# Substitutions in a nanobody against a Paenibacillus DUF3888 protein

The target is a DUF3888 domain-containing protein from Paenibacillus, possibly a single domain of it: MIRKTIAIIFFGLLLLTPTTSAAPSEENEYSEALLTSLNPAIQNALAGYYGKPILYTEPKILMIERLHKGHLSFNVTVQVKTSVGLHNSRFGKETMTIIVTHDSQFVQKFHHEDQK

The starting binder is a nanobody, numbered sequentially along its chain: QVQLQESGGGLVQPGGSLRLSCAASGDTSNIVAMGWYRQAPGHQRELVAVKYKGFPPYYTESVKGRFTISRDNARKMVYLQMNSLKPEDTAVYYCNADKRPPGSSGRELYFYWGQGTQVTVSS

Folding the sequences together gives this model.
């Protein structure tokens, strides 16, 4: 098995990349805790779009971006699924941006896509 | 780009009244809703009242019958009349405006926020 220099380089580079660890359950728990804490902002975004409270399912975080270097201010992109209309027959995929700071969370942007 | 400026907050006794005002300036075209949110220390920002174009106002349950939202489109103003105030109404109140950009087929909404005005109801 001769990939010595190349294999060592690939193997070494892979071993030097920072990501072989962290139990997936910890990252899943962080995401779930964040999503749980964002429920009021998600509800505000849905109410802002639909004009009334709407149930949602399958919340997930698509992106987290720090807004300013050195500040605890983040733009969190969240996606949820909805069903509305007569007999809950219209399905939506709802994408929103939520600004998260030390003491507040507020929705900034919302985008609706029809699903089915 | 919409700028929102709240006013009318202050200190009031339980059972008293306050009227909050919010002035919208800048590009106020395509505003489809205006409303009020509040945030008490240690709590998340919550919806208080919102008025959507073409619909009756919505109020959160804890303020129904006590608070009234109204708009003056000519002056680009929204108001929140707050009656029978309670200590639990103490919060920073934020004005909000929602714009639906043209060409989005109604699928996008942009949210604009004021800086907030303090309402304190002392017991």
């Amino acid at each position: 098995m001769i990939r010595k220099t190349i294999a060592i380089i690939f193997f070494g580079l892979l071993l030097l990349t920072p990501t072989t660890s962290a139990a997936p359950s910890e990252e899943n728990e962080y995401s779930e805790a964040l999503l749980t804490s964002l429920n009021p902002a998600i509800q505000n975004a849905l109410a802002g779009y639909y004009g009334k409270p709407i149930l949602y399912t399958e919340p997930k975080i698509l992106m987290i971006e720090r807004l300013h270097k050195g500040h605890l201010s983040f733009n969190v992109t969240v996606q949820v699924k909805t069903s509305v209309g007569l007999h809950n027959s219209r399905f939506g995929k709802e994408t929103m941006t939520i600004i998260v700071t030390h003491d507040s969370q507020f929705v900034q942007k919302f985008h609706h896509e029809d699903q089915k | 780009q919409v700028q929102l400026q709240e006013s009318g907050g202050g200190l009031v006794q339980p059972g008293g009244s306050l009227r909050l005002s919010c002035a919208a300036s800048g590009d106020t075209s395509n505003i489809v809703a205006m409303g009020w949110y509040r945030q008490a220390p240690g709590h998340q920002r919550e919806l208080v009242a919102v008025k959507y174009k073409g619909f009756p106002p919505y109020y959160t349950e804890s303020v129904k019958g006590r608070f009234t939202i109204s708009r003056d489109n000519a002056r680009k103003m929204v108001y929140l009349q707050m009656n029978s105030l309670k200590p639990e109404d103490t919060a920073v109140y934020y004005c909000n405006a929602d714009k639906r950009p043209p060409g989005s087929s109604g699928r996008e909404l942009y949210f604009y926020w004021g800086q907030g005005t303090q309402v304190t109801v002392s017991s």

All structures and changes in binding described here are computational predictions, not measurements.

Trial 1. Y58V and R107I are made in the starting design, which is the reference until a variant improves on it. The binder's Tyr58, in CDR2, rests on the target's Pro53. Arg107, in CDR3, lies against the target's His112, shares a backbone hydrogen bond with it and forms a salt bridge to Asp114. The variant is a poorer predicted binder and cannot be placed reliably on the target. Either substitution could be responsible, and neither is kept.

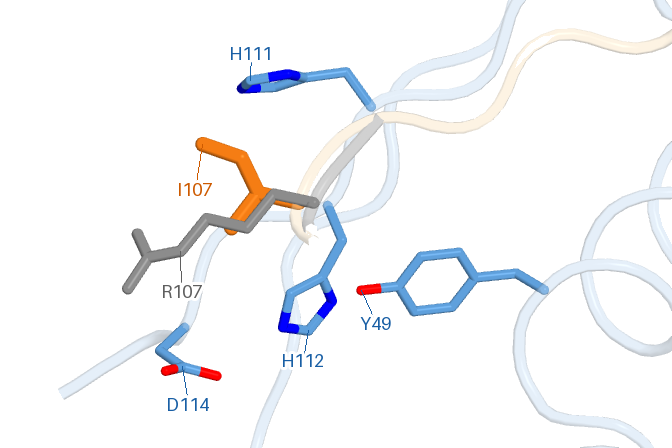
R107I, with the old side chain in gray, the new one in orange, and the target's Tyr49, His111, His112 and Asp114 in blue. These views use one predicted model apiece and draw its polar contacts as dashes; the discussion ignores those that don't recur across predictions.

Trial 2. Y58G removes the ring beside the target's Pro53, and F111M replaces one in CDR3. The binder's Phe111 sits between the target's helix (Ala45, Gly48) and strand (Val107, Gln108, Lys109), with a backbone hydrogen bond to Gln108. Predicted affinity decreases, and no dependable complex emerges. Losing both rings probably costs packing, though their shares cannot be separated.

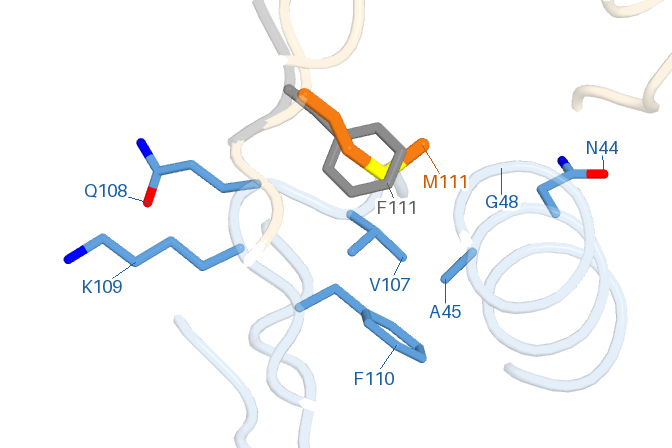
F111M among the target's Ala45, Gly48, Val107, Gln108 and Lys109.

Trial 3. G106V and F111L both fall in CDR3, where the backbone of Gly106 hydrogen-bonds to the target's Tyr49 and Phe111 spans helix and strand. The result is a predicted loss, with the binder's placement uncertain. Valine may restrict the loop, or leucine may fill the phenylalanine's site less well.

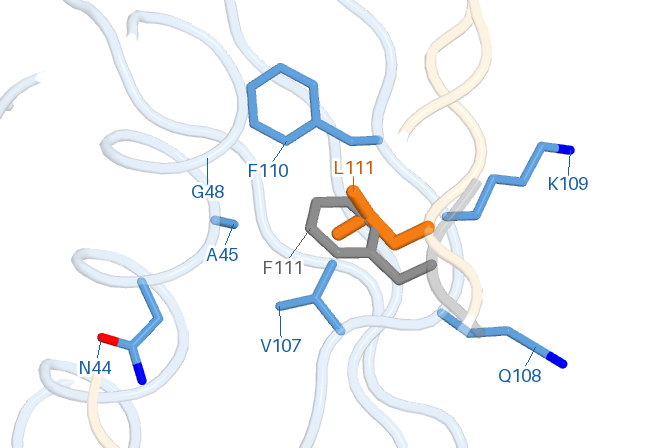
F111L beside the target's Ala45, Gly48 and Val107 to Phe110.

Trial 4. L109E changes a CDR3 leucine that contacts the target's Gly48 and Tyr49 and pairs its backbone with the target's Phe110. This variant is inferior by the score and has no trustworthy bound structure. Glutamate could make the same backbone bond, so the likelier problem is a charge where a nonpolar side chain covered the helix.

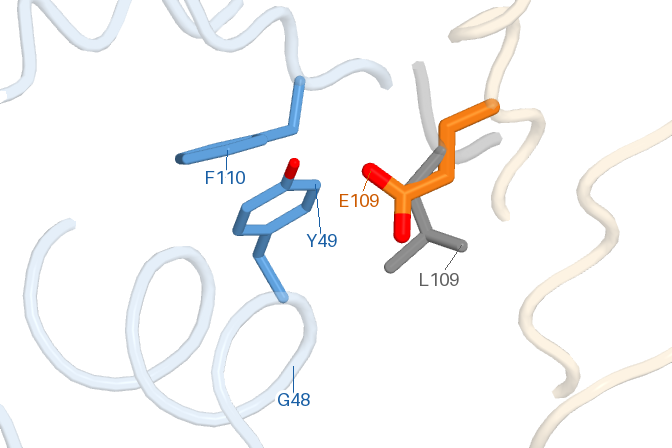
L109E laid onto the reference pose, with the target's Gly48, Tyr49 and Phe110.

Trial 5. R107Q replaces the binder arginine that lies along the target's His112 and pairs with Asp114. Predicted affinity increases, and this design becomes the reference. Gln107 keeps the packing and backbone bond with His112 but gives up the salt bridge, which appears dispensable. Elsewhere, the backbone of the binder's Arg45 gains a hydrogen bond to the target's Asn44, while Leu109 loses contact with the target's Gly48. A small resettling of the binder may account for the gain.

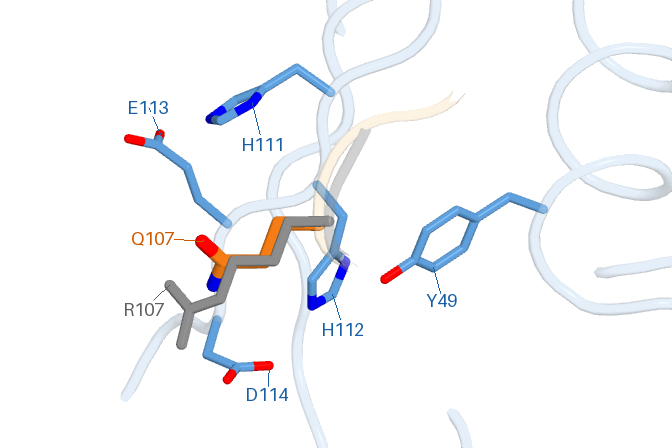
R107Q near the target's His111, His112, Glu113 and Asp114.

Trial 6. Y52N shortens a CDR2 residue that, in the current reference, only grazes the target's Gly48 and Tyr49. The variant is a much poorer predicted binder, and no reliable complex is found. Such light contacts do not explain so large a loss. Tyr52 stays.

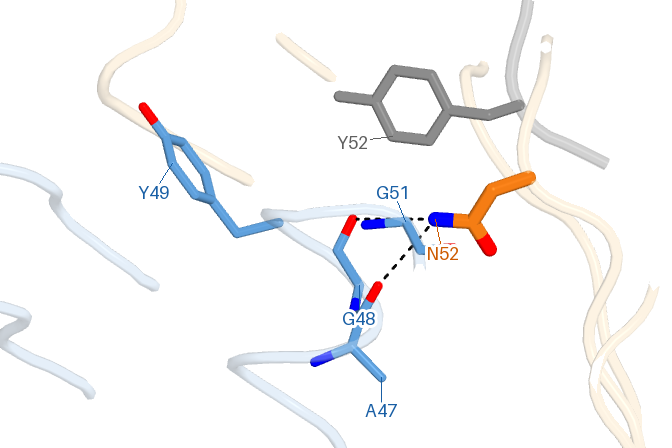
Y52N beside the target's Ala47, Gly48, Tyr49 and Gly51.

Trial 7. D98N and Y110E alter two CDR3 residues: Asp98, which brushes the target's Gly48, and Tyr110, which leans on the target's Lys109. The pair gives a predicted gain and is carried forward. Asn98 hydrogen-bonds to the backbone of Gly48, Glu110 makes only faint contact with the target's Gln108, and the binder's Tyr52 now packs against the target's Tyr49. An amide can donate a hydrogen bond to a backbone carbonyl, which a carboxylate cannot. That may help, but neither substitution is tested alone.

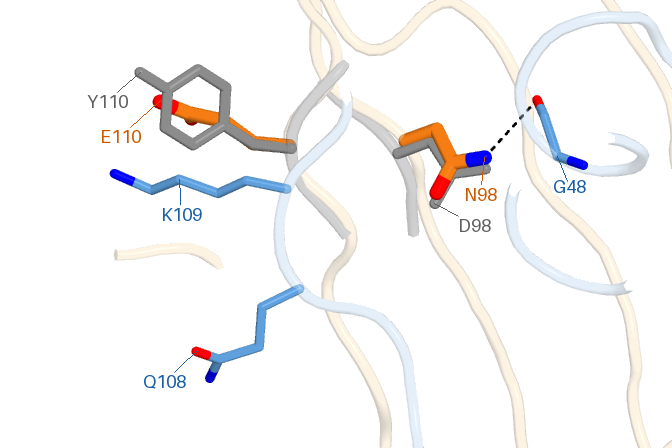
Y110E and D98N with the target's Gly48, Gln108 and Lys109.

Trial 8. G106P puts proline at the CDR3 position whose backbone hydrogen-bonds to the target's Tyr49. Predicted affinity decreases, so glycine stays. Pro106 makes no persistent contact with the target. Proline lacks a backbone NH and limits the loop's shape, and either property could contribute.

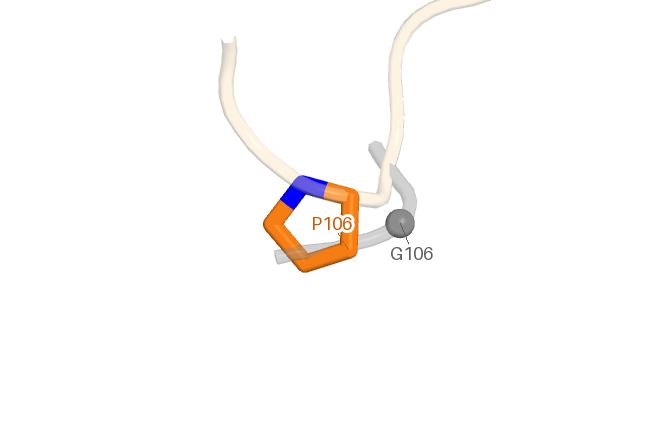
G106P, with no target residue close enough to be drawn.

Trial 9. Y58S is combined with F111L. The binder's Tyr58 now covers the target's Lys52 as well as Pro53, and Phe111 contacts the target's Ala45, Gly48, Val107 and Gln108. A large predicted loss follows, with no credible placement of the binder. As in trial 2, two packing sites probably weaken together.

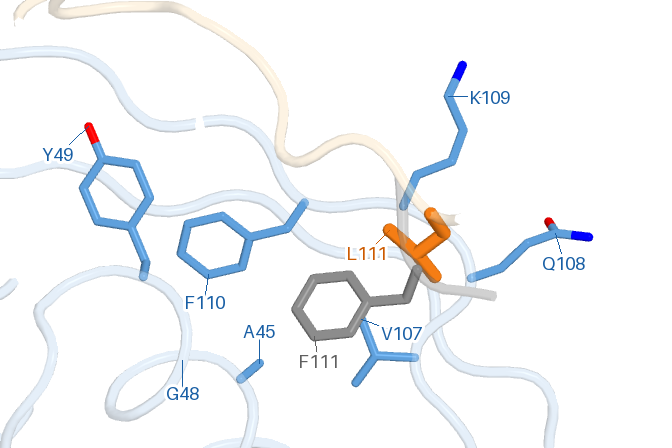
F111L with the target's Ala45, Gly48, Tyr49 and Val107 to Phe110.

Trial 10. E110D shortens the binder glutamate that skims the target's Gln108. Predicted affinity is essentially unchanged, and the reference keeps Glu110. Asp110 forms a salt bridge with the target's Lys109, and the binder's Phe111 adds contact with the target's Phe110. New contacts need not improve a design: a surface ion pair may only repay the cost of displacing water.

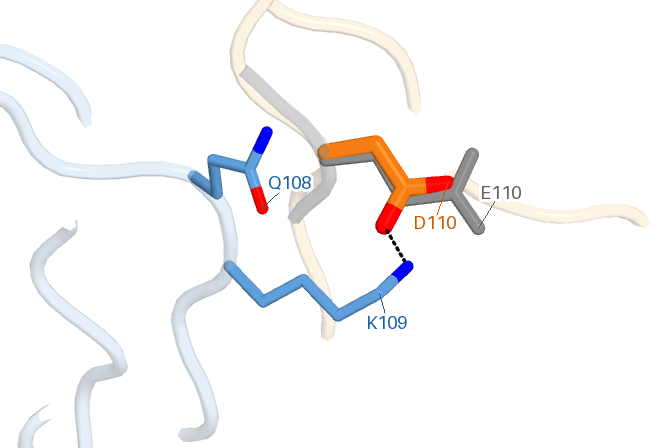
E110D next to the target's Gln108 and Lys109.

Trial 11. Y58M, on its own, replaces the binder ring that lies over the target's Lys52 and Pro53. The variant is inferior by the score. Met58 only brushes the target's loop from Gly51 to Pro53. The binder's Val50 also loses contact with Gly51, and Tyr52 loses its packing and hydrogen bond with the target's Tyr49. A flat ring seems to seat CDR2 better than a flexible nonpolar chain does.

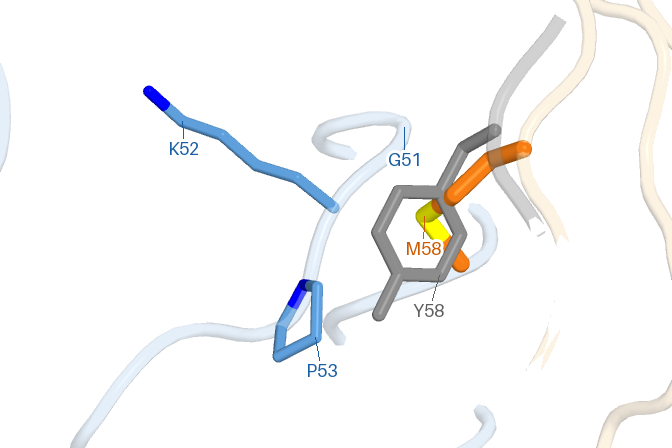
Y58M facing the target's Gly51, Lys52 and Pro53.

Trial 12. Y58E, L109I and F111Q change three packing residues. The binder's Tyr58 meets the target's Lys52 and Pro53, Leu109 meets its Tyr49, and Phe111 lies between its helix and strand. Predicted affinity decreases sharply, and the binding mode is unresolved. Polar groups in place of two rings are a plausible cause, and the effect of isoleucine cannot be read separately.

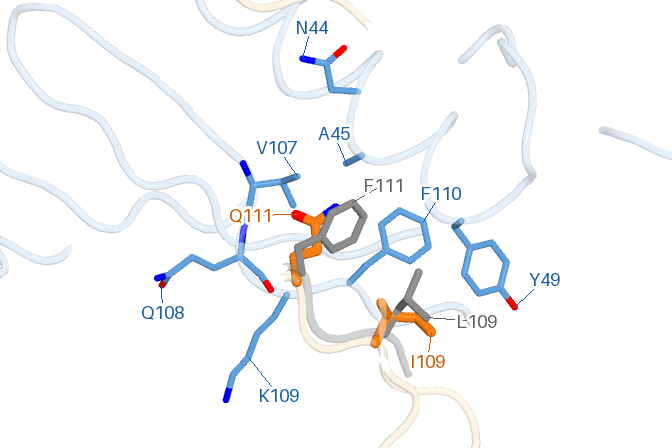
F111Q and L109I laid onto the reference pose, with the target's Ala45, Tyr49 and Val107 to Phe110.

Trial 13. Y58L, Q107F and F111Y affect the binder's contacts with the target's Lys52 and Pro53, its His112, and its helix and strand, respectively. The design is far inferior by the score and yields no convincing complex. The added hydroxyl at 111 might fit poorly, but either of the other substitutions could explain the loss.

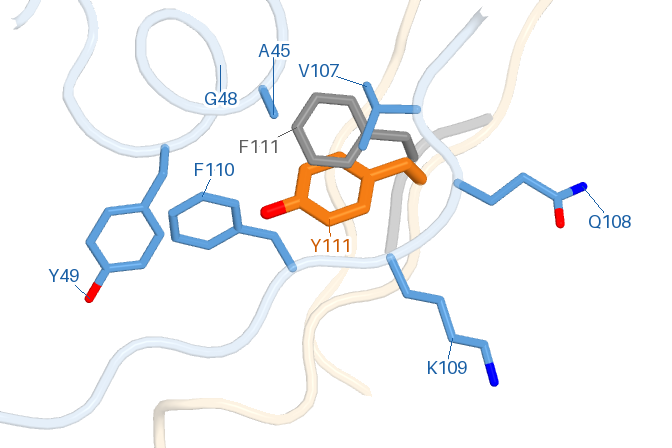
F111Y laid onto the reference pose, with the target's Ala45, Gly48, Val107 and Gln108.

Trial 14. Y58N and F111S put small polar residues in place of the binder rings on the target's Pro53 loop and beside its Ala45 and Val107. This is a much poorer predicted binder, with no well-defined position on the target. Neither new side chain is likely to cover the surface that a ring did.

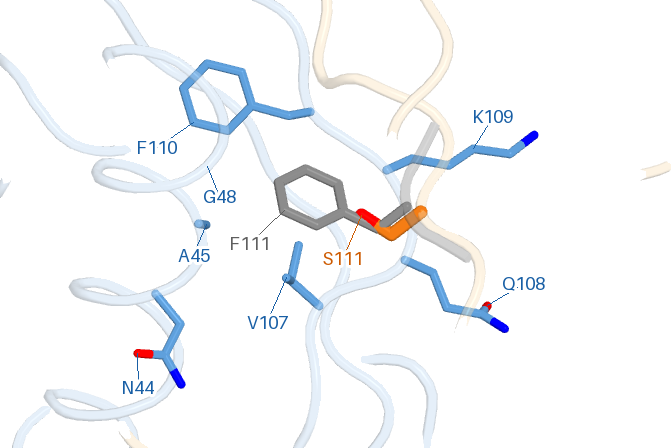
F111S laid onto the reference pose, with the target's Ala45, Gly48, Val107 and Gln108.

Trial 15. Y58E alone replaces the binder tyrosine on the target's Lys52 and Pro53. The predicted loss is large. Glu58 has only marginal contact with the target's Gly51 and Lys52 and none with Pro53, and the binder's Val50 again leaves Gly51. Despite the nearby lysine, no salt bridge forms, so this site appears to reward packing more than opposite charge.

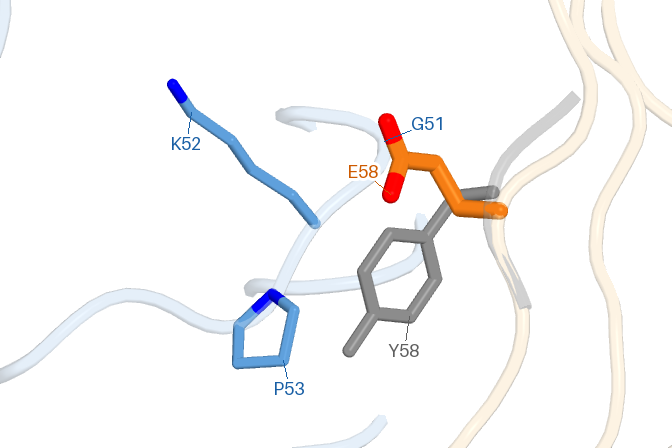
Y58E beside the target's Gly51, Lys52 and Pro53.

Trial 16. Y52A, E108T and F111L are made together. The binder's Tyr52 hydrogen-bonds to the backbone of the target's Gly48 and Tyr49 and packs against Tyr49 and Gly51. Glu108 hydrogen-bonds to and rests on the target's His111, while Phe111 spans helix and strand. Predicted affinity decreases steeply. Ala52 hardly reaches the target, Thr108 keeps only the hydrogen bond, and Leu111 holds the strand but loses the helix residues Ala45 and Gly48. The binder's Val50 and Gly106 also lose their contacts, although Tyr37 gains a hydrogen bond to the target's Asn44. The combined loss of packing is the likely cause.

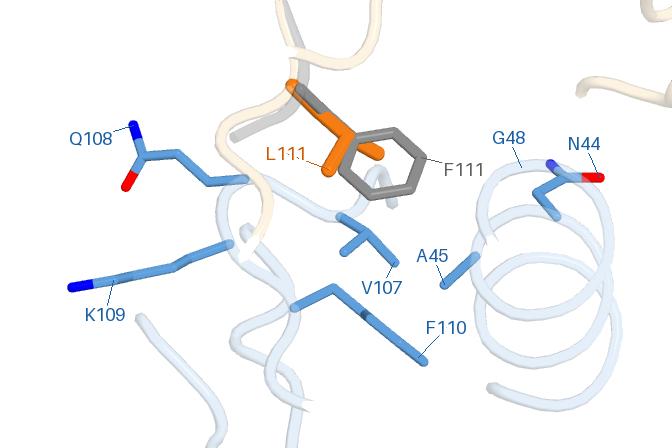
F111L between the target's Ala45 and Gly48 and its Val107 to Phe110.

Trial 17. Y52N, Y58F and E108D change the binder residues that contact the target's Gly48, Tyr49 and Gly51, its Lys52 and Pro53, and its His111, respectively. The variant is a better predicted binder and becomes the reference. Phe58 and Asp108 preserve their predecessors' contacts, while Asn52 lightly touches the target from Gly48 to Gly51. The binder's framework Gln44 gains a hydrogen bond to the backbone of the target's Gln105, but Asn98 and Gly106 lose their bonds to the helix. These contacts do not clearly explain the gain, and no single substitution can be credited. Y52N alone gave a large predicted loss in trial 6, so its effect seems to depend on the surrounding sequence.

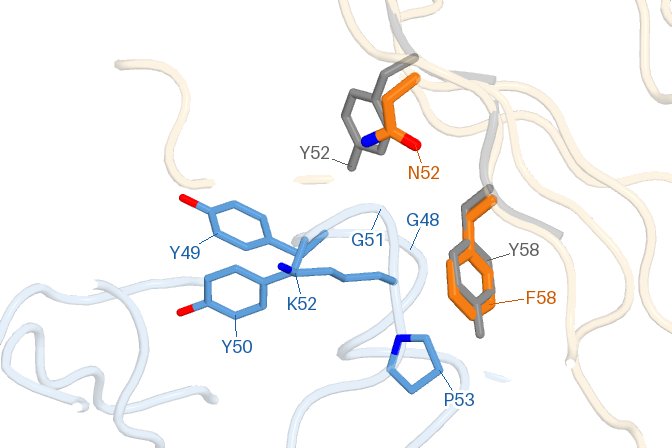
Y52N and Y58F along the target's Gly48 to Pro53.

Trial 18. L109F and E110Y introduce rings into CDR3, where Leu109 contacts the target's Tyr49 and pairs with the backbone of its Phe110, and Glu110 grazes its Gln108. The result is a large predicted loss. Phe109 keeps the leucine's contacts and, like the binder's Phe111, adds packing on the target's Phe110, while Tyr110 returns to the target's Lys109. In the framework, Tyr37 gains a hydrogen bond to the target's Asn44 and Gln44 loses its bond to the target's Gln105. The extra bulk may shift the binder unfavorably, but the contacts alone do not account for the loss.

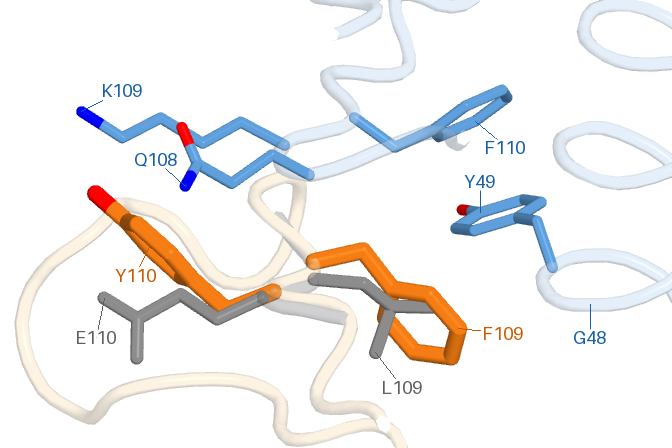
L109F and E110Y with the target's Gly48, Tyr49, Gln108, Lys109 and Phe110.

The best design overall comes from trial 17 and carries Y52N, Y58F, D98N, R107Q, E108D and Y110E. It is a far better predicted binder than the start, and its interface is modelled with confidence.

Its sequence is: QVQLQESGGGLVQPGGSLRLSCAASGDTSNIVAMGWYRQAPGHQRELVAVKNKGFPPFYTESVKGRFTISRDNARKMVYLQMNSLKPEDTAVYYCNANKRPPGSSGQDLEFYWGQGTQVTVSS

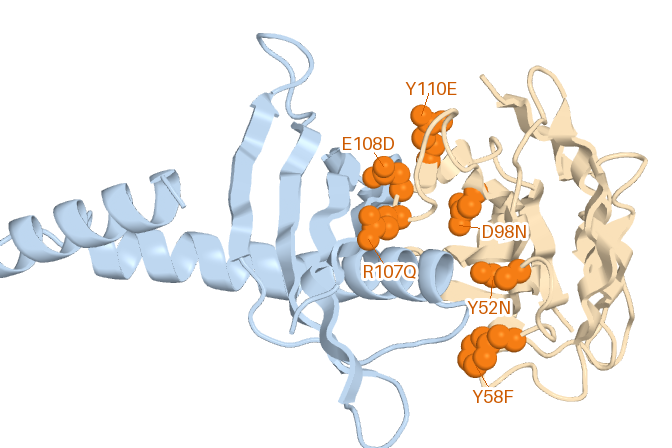
The final complex, with the target in pale blue, the binder in pale orange and the side chains that differ from the start as orange spheres.

The predictions favor a binder whose CDR3 runs along the target's strand, with positions 107, 109 and 111 pairing backbone to backbone with the target's His112, Phe110 and Gln108. On the binder, they favor glutamine over arginine at 107, a side chain at 108 that both packs on and hydrogen-bonds to the target's His111, and leucine at 109 against the target's Tyr49. Phenylalanine at 111 links the strand to the helix. Every variant that replaces it is a poorer predicted binder, though each carries other substitutions too.

In CDR2, the predictions favor an aromatic ring at 58 over the target's Lys52 and Pro53, with Val50 against the target's Gly51. Asparagine at 52 is tolerated only in a suitable context. The framework residues Tyr37, Gln39, Gln44, Arg45 and Trp113, never varied here, complete the interface against the target's Pro40, Asn44 and the stretch from Asp103 to Val107.

The substitutions to avoid, on these predictions, are methionine or glutamate at 58, proline at 106, glutamate at 109, and rings at 109 and 110 together. Salt bridges to the target's Asp114 or Lys109 bring no evident predicted benefit.